# Side-chain edits in a minibinder against a DjlA N-terminal domain-containing protein

The target, an alphaproteobacterial co-chaperone DjlA N-terminal domain-containing protein, has the sequence: MIDRLKTWFEGHRPPEVHSTEPEIALTALLLEATDVDGSQDEEELRVAKEILARECAGSDPDELIAKAKSRMTDHHDLVGFTKILKAQYPHEDRVVLMELLWEVAYADGKIDPMEDMLLRKLAGLLYIDDRERGLARQRVEAKLRLES

The starting binder, of 83 residues, has the sequence: SAERHLRRLGRLAFLIYDLPEEEADELVDRALEKVSDGMSESEARRVIARYLIPELREFRRARGEEDEEELEELRRALLRGRR

Backbone model:
């Protein structure tokens, strides 16, 4: 149970915290795939906002980012964020979540080897094996090539 | 800036290894103090790896999570730069 995270994010409310908790966790992971300070990776942040507008249509991307940044400033918890997402999303949707993370990391057509290591770590935490991760990466690379 | 890029690299290493943020910030700050303004990125990355990898190894050893193969992969990723 993720009692401390639930309490922290929703004004210490009980487990009835609703639709924003998984969206905040997704936002936090998207931000980890970018430069948290944002200055060198403005394109990655722009892509992250587009993803949030599309995938979290009931929420304001800027509010989600502010909430996620607040949680990340106080505590970086990849395990906690991925646990929330595993509880909310079945396996197939978690593969889609990985594709979103790759899309952000590749926003300017390049990825740092350290970001690649982070994404492999996140895939493991989301219970996505190496083959599925590789296929998801290939789908994103093909998508970005067609859109360029 | 180069400093922000290098700080992010250090932060990513600690996120991968679940190091508490306060300790990570301190270690990254100390590593960055060793980086001169005139260093090339490859030189700066070598300095950062020189100071961060031993700390990460010690952190993992203290938790019984030793994995030299993973540390070597991280070291190589730190040294390679963007592709």
């Amino acid at each position: 149970m993720i009692d401390r995270l639930k309490t922290w994010f929703e004004g210490h409310r009980p487990p009835e915290v609703h639709s924003t908790e998984p969206e905040i966790a997704l936002t936090a992971l998207l931000l980890e795939a970018t430069d948290v300070d944002g200055s060198q990776d403005e394109e990655e942040l722009r892509v992250a906002k587009e993803i949030l507008a599309r995938e979290c249509a009931g929420s304001d991307p800027d509010e989600l980012i502010a909430k996620a940044k607040s949680r990340m400033t106080d505590h970086h918890d990849l395990v906690g964020f991925t646990k929330i997402l595993k509880a909310q999303y079945p396996h197939e949707d978690r593969v889609v979540l990985m594709e979103l993370l790759w899309e952000v990391a590749y926003a300017d057509g390049k990825i740092d080897p350290m970001e690649d290591m982070l994404l492999r770590k996140l895939a493991g935490l989301l219970y996505i094996d190496d083959r599925e991760r590789g296929l998801a990466r290939q789908r994103v690379e093909a998508k970005l090539r067609l859109e360029s | 800036s180069a400093e922000r890029h290098l700080r992010r690299l250090g932060r990513l290493a600690f996120l991968i290894y679940d190091l508490p943020e306060e300790e990570a910030d301190e270690l990254v700050d100390r590593a960055l103090e060793k980086v001169s303004d005139g260093m090339s990125e490859s030189e700066a990355r070598r300095v950062i790896a020189r100071y961060l990898i031993p700390e990460l190894r010690e952190f993992r050893r203290a938790r019984g999570e030793e994995d030299e193969e993973e540390l070597e992969e991280l070291r190589r990723a730190l040294l390679r730069g963007r592709r």

The site combines a helical surface (target Pro113, Met114, Glu115, Met117, Leu118 and Lys121) with loops bearing target Thr34, Asp35, His76 and Asp112. The binder approaches mainly through helices 1 and 4. Residues belong to the binder unless assigned to the target.

All structures and outcomes here are computed, and no affinity has been measured. Each candidate is made from the running best, initially the starting design, and compared with it.

## The target's helical surface and the binder's termini

Candidate 1 is p.Leu12Arg + p.Ile16Leu + p.Ala77Arg. Leu12 lies against target Met114, Glu115 and Leu118, Ile16 against target Met117, Leu118 and Lys121, and Ala77 against target Pro113. The combination is predicted to be deleterious and is discarded. No reliable pose emerges. Placing charges on a largely nonpolar surface may be costly, but the edits cannot be separated.

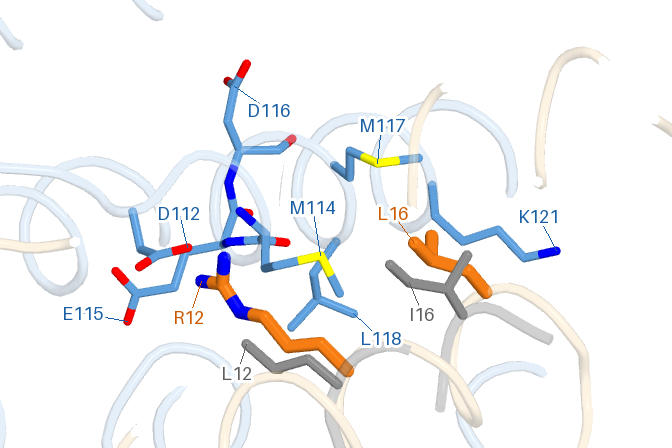
p.Leu12Arg and p.Ile16Leu, laid onto the earlier pose near target Met114, Met117 and Leu118, with old side chains gray, new ones orange and target residues blue. In every panel, a dashed line is a polar contact in that particular model; the text counts only contacts that most of the models share.

Candidate 2, p.Leu74Ala + p.Ala77Leu + p.Arg80His, alters helix 4, where Leu74 covers target Met114 and Met117 while Ala77 and Arg80 meet target Pro113. It is predicted to bind more weakly and is dropped. Its placement is uncertain; redistributing bulk along the helix may spoil the fit.

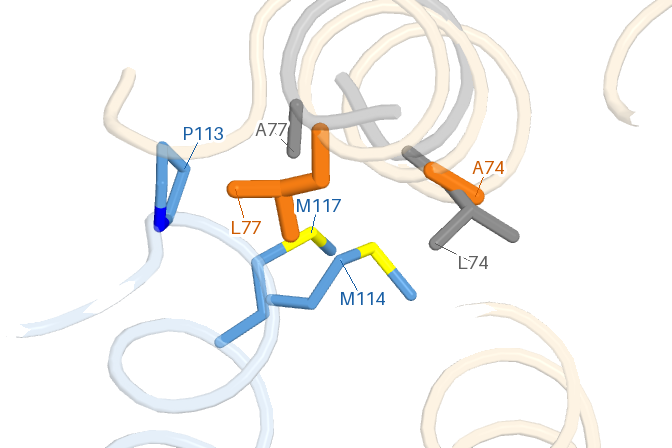
p.Ala77Leu and p.Leu74Ala, laid onto the earlier pose beside target Pro113, Met114 and Met117.

In candidate 3, p.Arg82Lys changes a tail residue that sits near the like charge of target Lys110. The edit is predicted to be neutral and is not kept. Lys82 forms a salt bridge with target Glu44 and contacts target Ile111 and Asp112, while Asp18 pairs with target Lys121. Such exposed pairings may gain little over contact with water.

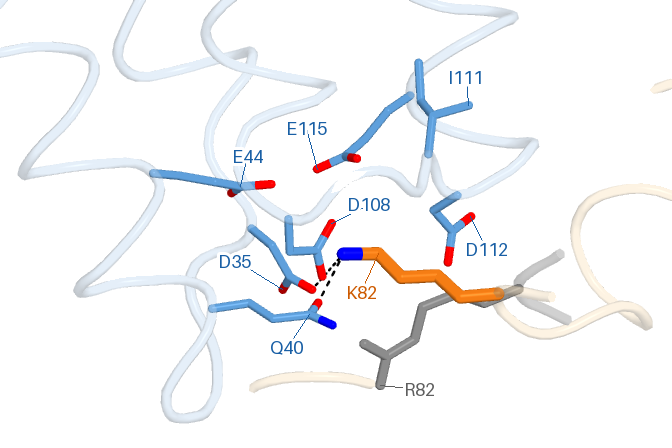
p.Arg82Lys with target Glu44, Asp108, Ile111 and Asp112.

Candidate 4 carries p.Glu73Ser + p.Leu74Val + p.Arg82Ser. Glu73 bridges to target Arg120 and, like Leu74, touches target Met117; Arg82 neighbours target Lys110. Predicted binding is essentially unchanged, and the starting design stays. Val74 retains both methionine contacts, whereas Ser73 gives up the salt bridge and Ser82 only grazes the target. The bridge seems dispensable, although compensation is possible.

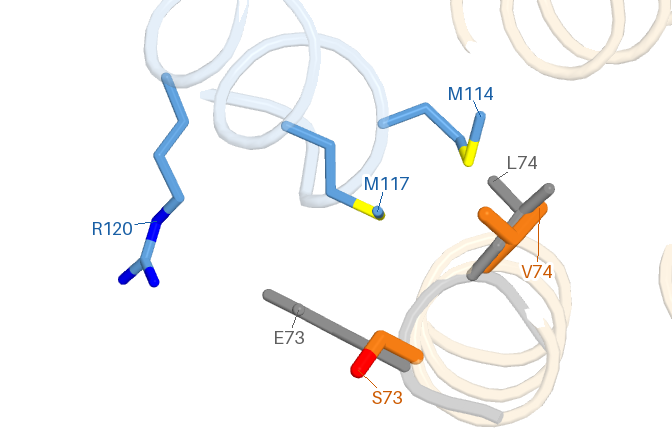
p.Leu74Val and p.Glu73Ser with target Met114, Met117 and Arg120.

Candidate 5 is p.Arg4Thr + p.Arg83Asp. Arg4 brushes target Ser39 and Gln40, and Arg83 lies near target Arg137. The predicted effect is negligible, so neither edit is retained. Neither new residue holds a contact, suggesting that these peripheral side chains contribute little.

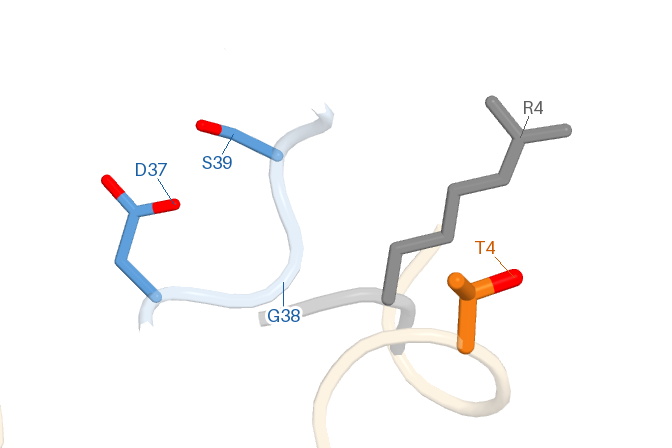
p.Arg4Thr near target Asp37, Gly38 and Ser39.

## The target's His76 and Asp35 loops

Candidate 6, p.Ala13Val + p.Phe14Arg, edits helix 1, where Ala13 skims target Met114 and Phe14 has no persistent partner. The pair is predicted to boost binding and becomes the running best. Val13 remains marginal, but Arg14 hydrogen-bonds to the backbone of target His76. Elsewhere, Glu21 bonds to target His75 and Arg82 pairs with target Asp108. Arginine's long reach to a backbone carbonyl plausibly helps, though neither edit is tested alone.

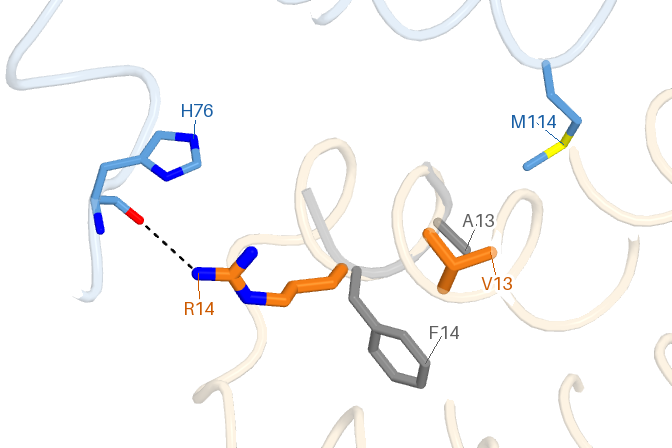
p.Ala13Val and p.Phe14Arg with target His76 and Met114.

In candidate 7, p.Glu21Leu replaces the helix 2 residue that rests against target His75 and hydrogen-bonds to it. The predicted effect is negative, and Glu21 stays. Leucine makes only glancing contact, and the distant bridge from Arg82 to target Asp108 also disappears. A polar side chain probably suits this edge better.

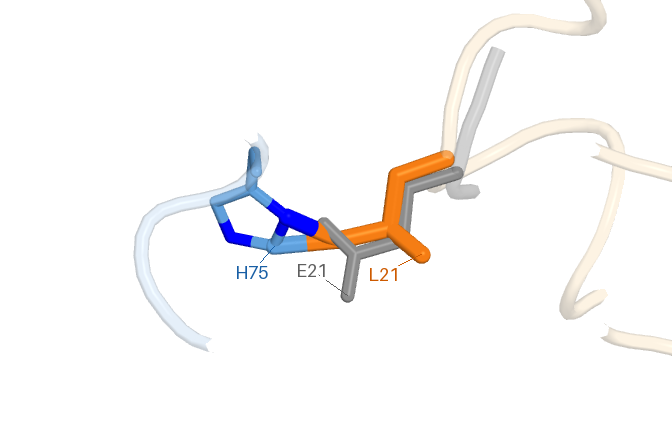
p.Glu21Leu beside target His75.

Candidate 8 is p.Arg8Met. From helix 1, Arg8 hydrogen-bonds to the backbone of target Thr34, contacts target Asp35 and forms a salt bridge with target Glu115. The edit is predicted to diminish binding and is rejected. Met8 settles against target Glu115 and Leu118, and the pose shifts. Arg4 and Arg7 find acidic partners, but Leu15, Ile16 and Leu74 each lose packing. Arg8 therefore appears to fix the register of the helix.

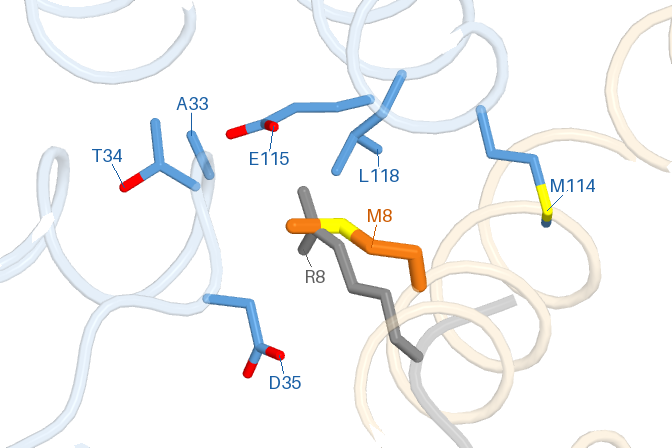
p.Arg8Met, with the old binder laid onto the new pose, near target Thr34, Asp35, Glu115 and Leu118.

## Around target Pro113 and Met117, and the binder's helix 3

Candidate 9 makes p.Ala77Arg alone, where alanine nestles against target Pro113 and Met114. It is predicted to bind more weakly and is set aside. Arg77 hydrogen-bonds to the backbone of target Pro113 and bridges to target Asp116, but approaches the positive target Arg120, while Glu73 loses its contacts. Crowding and repulsion likely outweigh the new bonds.

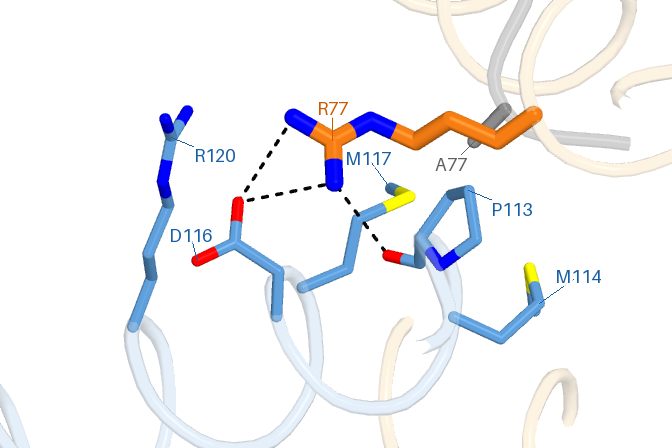
p.Ala77Arg with target Pro113, Asp116, Met117 and Arg120.

Candidate 10, p.Ile16Gln, replaces the helix 1 residue lying on target Met117 and Leu118. It is predicted to be strongly deleterious, and Ile16 remains. The complex can no longer be placed with confidence. Presumably the polar amide sheds water without finding partners on this hydrophobic patch.

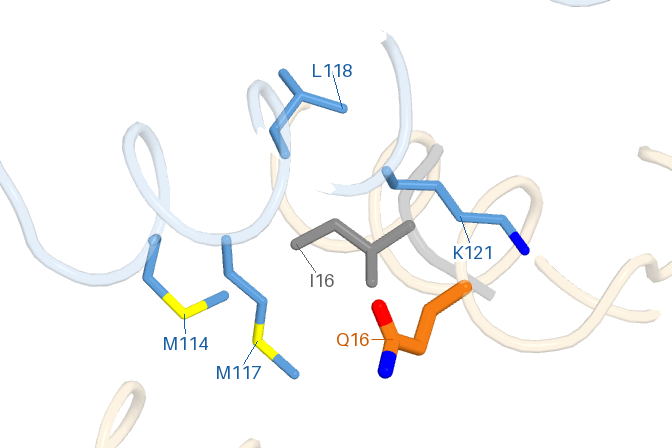
p.Ile16Gln with target Met114, Met117, Leu118 and Lys121.

Candidate 11 combines p.Val13Leu + p.Gly81Asn, at positions that graze target Met114 and Pro113, respectively. The predicted effect is sharply negative, and both are discarded. There is no dependable pose, and the faint original contacts do not explain the loss. Crowding at position 13 or reduced backbone freedom at 81 could contribute.

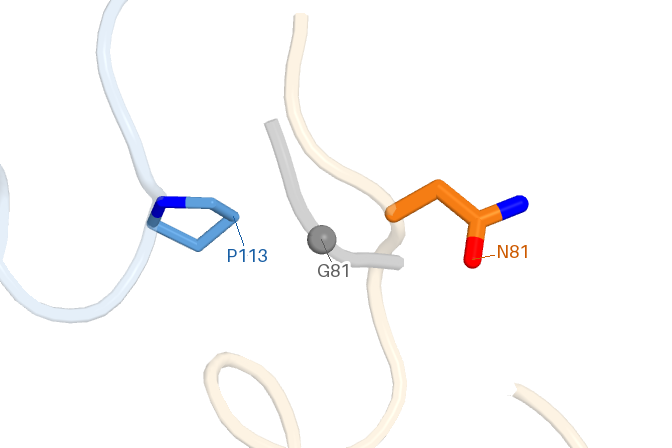
p.Gly81Asn near target Pro113.

In candidate 12, p.Ile48Trp alters a helix 3 residue with no lasting target contact. The edit is predicted to be beneficial and is carried forward. Trp48 also stays clear of the target, so contacts do not explain the gain; altered packing within the binder is one possibility. Glu21 loses its hydrogen bond to target His75, so that bond alone may not account for candidate 7.

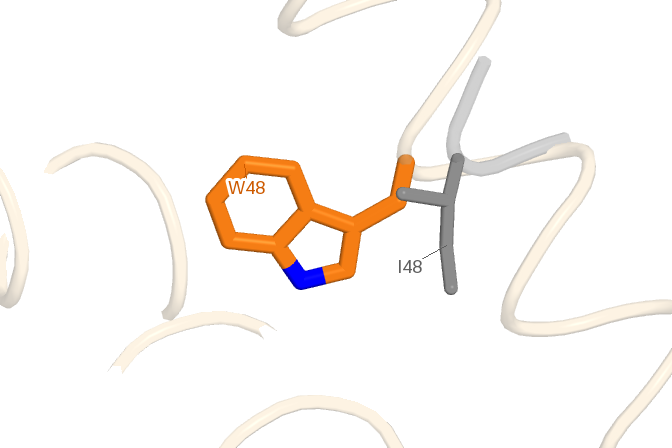
p.Ile48Trp, with no target residue close enough to be drawn.

Candidate 13 is p.Leu12Tyr + p.Ala77Arg. Both original residues touch target Met114, and Ala77 also meets target Pro113. It is predicted to bind much more weakly and is abandoned. Tyr12 spreads across target Met114, Glu115 and Leu118, while Arg77 again reaches target Asp116 and Arg120. The loss exceeds that from Arg77 alone, hinting that tyrosine fits poorly, although the background now includes Trp48.

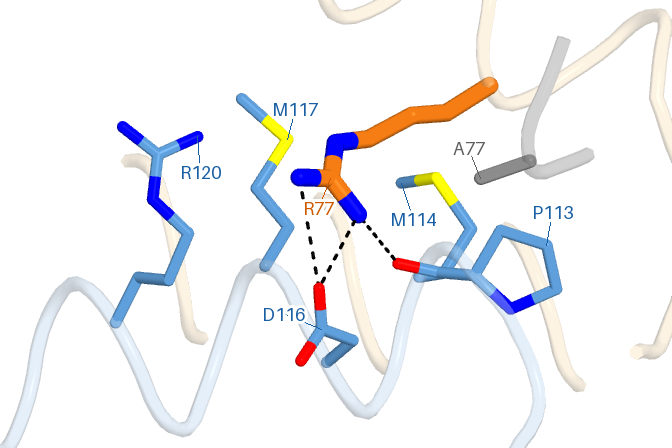
p.Ala77Arg beside target Pro113, Met114, Asp116 and Arg120.

## The flanks of helix 1 and target Asp112

Candidate 14 carries p.Arg4Ala + p.Leu15Met. Arg4 skims target Gly38 and Ser39; Leu15 contacts target Glu32, Leu78 and Leu118, and its backbone hydrogen-bonds to target Lys121. The pair is predicted to diminish binding and is not kept. Ala4 has no steady partner, and Met15 preserves the packing without the hydrogen bond. The more flexible methionine may seat less firmly, but its effect is not isolated.

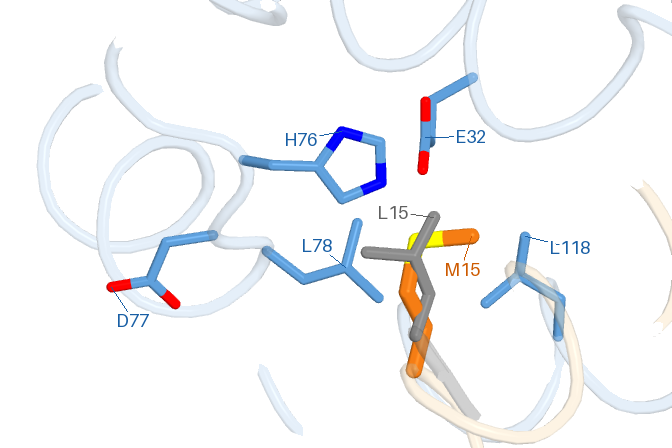
p.Leu15Met with target Glu32, His76, Leu78 and Leu118.

Candidate 15 is p.His5Leu + p.Arg14Met + p.Leu27His. Of the original residues, only Arg14 reaches the target, and it now just brushes target His76. The set is predicted to be deleterious and is dropped. None of the replacements holds a contact. Losing arginine's hydrogen-bond donors could matter, as could changes within the binder.

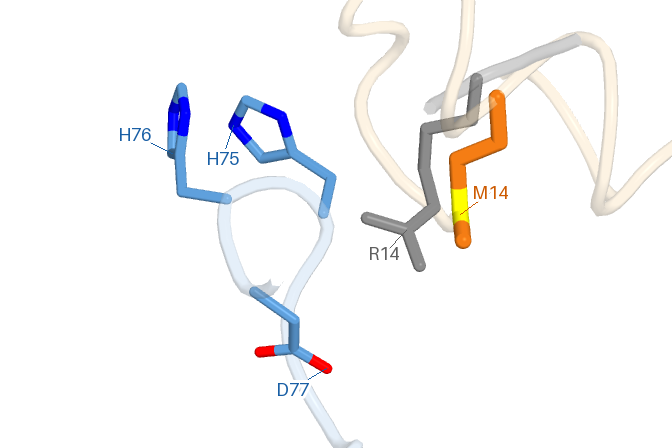
p.Arg14Met near target His75, His76 and Asp77.

Candidate 16, p.Arg4Leu + p.Arg45His, replaces the lightly engaged Arg4 and the helix 3 arginine that bridges to target Asp112. The predicted effect is negative, leaving the running best in place. Leu4 makes no regular contact, and His45 offers target Asp112 a hydrogen bond instead. A mostly uncharged histidine is probably a poorer partner for the carboxylate, though both edits remove positive charge.

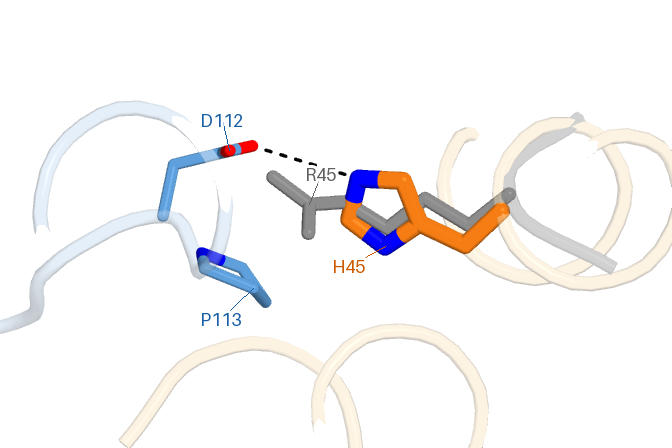
p.Arg45His, with the old binder laid onto the new pose, beside target Asp112 and Pro113.

Candidate 17 is p.Leu9Lys + p.Glu73Trp. Leu9 grazes target Met114, while Glu73 contacts target Met117 and bridges to target Arg120. It is predicted to diminish binding greatly and is rejected. Lys9 touches target Met114 and pairs with target Asp112, which Arg45 relinquishes; Trp73 lies against target Met117. Competition for the aspartate or excess bulk on helix 4 may be responsible.

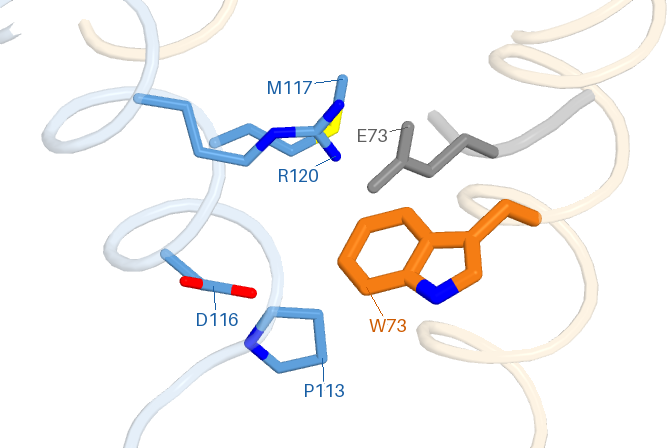
p.Glu73Trp with target Pro113, Asp116, Met117 and Arg120.

Candidate 18, p.Leu9Trp + p.Glu73Asp, edits the same residues, beside target Met114 and target Met117 and Arg120, respectively. It is predicted to bind more tightly and becomes the running best. Trp9 covers target Met114 and hydrogen-bonds to target Asp112, and Ile16 and Arg82 gain packing. Asp73 disengages, while Leu74 and Ala77 lose contacts. An indole, with its nonpolar face and NH donor, suits these adjacent partners, although its contribution is not isolated.

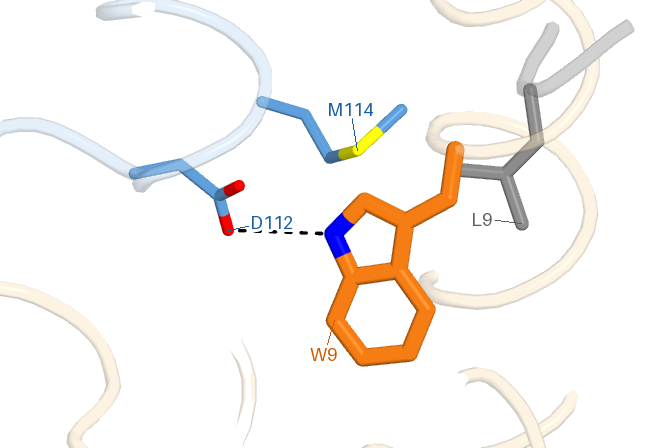
p.Leu9Trp with target Asp112 and Met114.

Candidate 19 combines p.Arg4Lys + p.Val13Ala + p.Leu78Val. Arg4 now hydrogen-bonds to the backbone of target Asp37, Val13 skims target Met114, and Leu78 rests against that methionine. The combination is predicted to be beneficial and is adopted. Lys4, Ala13 and Val78 all touch the target only lightly, so their contacts do not explain the improvement. Smaller side chains might leave more room around Trp9.

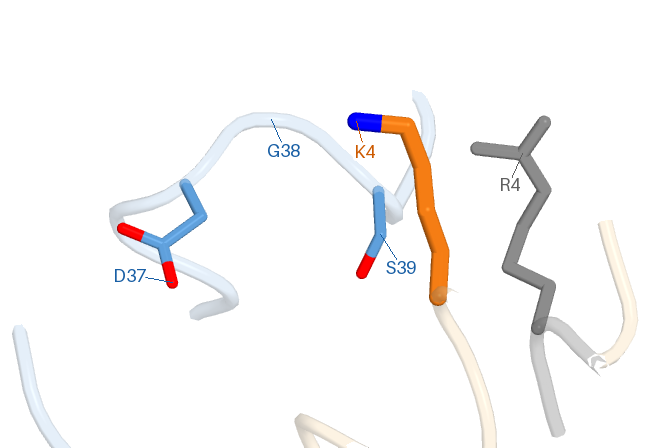
p.Arg4Lys near target Asp37, Gly38 and Ser39.

## The interface as a whole

Candidate 19 is the overall best, with a confidently modelled interface and far tighter predicted binding than the start. It carries p.Arg4Lys + p.Leu9Trp + p.Phe14Arg + p.Ile48Trp + p.Glu73Asp + p.Leu78Val, position 13 having returned to alanine.

Its sequence is: SAEKHLRRWGRLARLIYDLPEEEADELVDRALEKVSDGMSESEARRVWARYLIPELREFRRARGEEDEEELEDLRRAVLRGRR

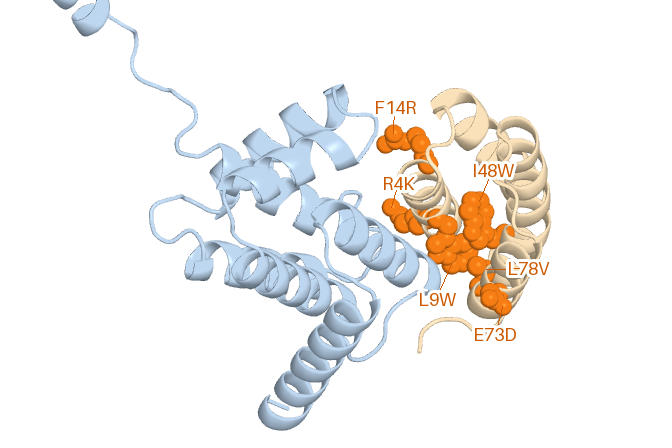
The final complex, with the target pale blue, the binder pale orange and side chains that differ from the start as orange spheres.

The predictions favor an interface carried by helix 1, with aliphatic side chains at 12, 15 and 16 covering target Met114, Met117, Leu118 and Leu78. Tryptophan at 9 appears well matched to target Met114 and Asp112 together. Around this centre, they favor arginine at 8 for target Asp35, Glu115 and the nearby backbone, at 45 for target Asp112, and probably at 14 for the backbone of target His76. Asp18 and Arg82 add modelled salt bridges to target Lys121 and Asp108. Glutamate at 21 and tryptophan at 48 are also preferred, for less certain reasons.

The predictions disfavor a polar residue at 16, loss of Arg8 and arginine at 77. From combined edits, they more tentatively disfavor arginine or tyrosine at 12, lysine at 9 and added bulk at 13, 73 or 77. Across the series, additional salt bridges do not reliably improve predicted binding, and the favored designs keep the hydrophobic centre intact with polar partners around its rim.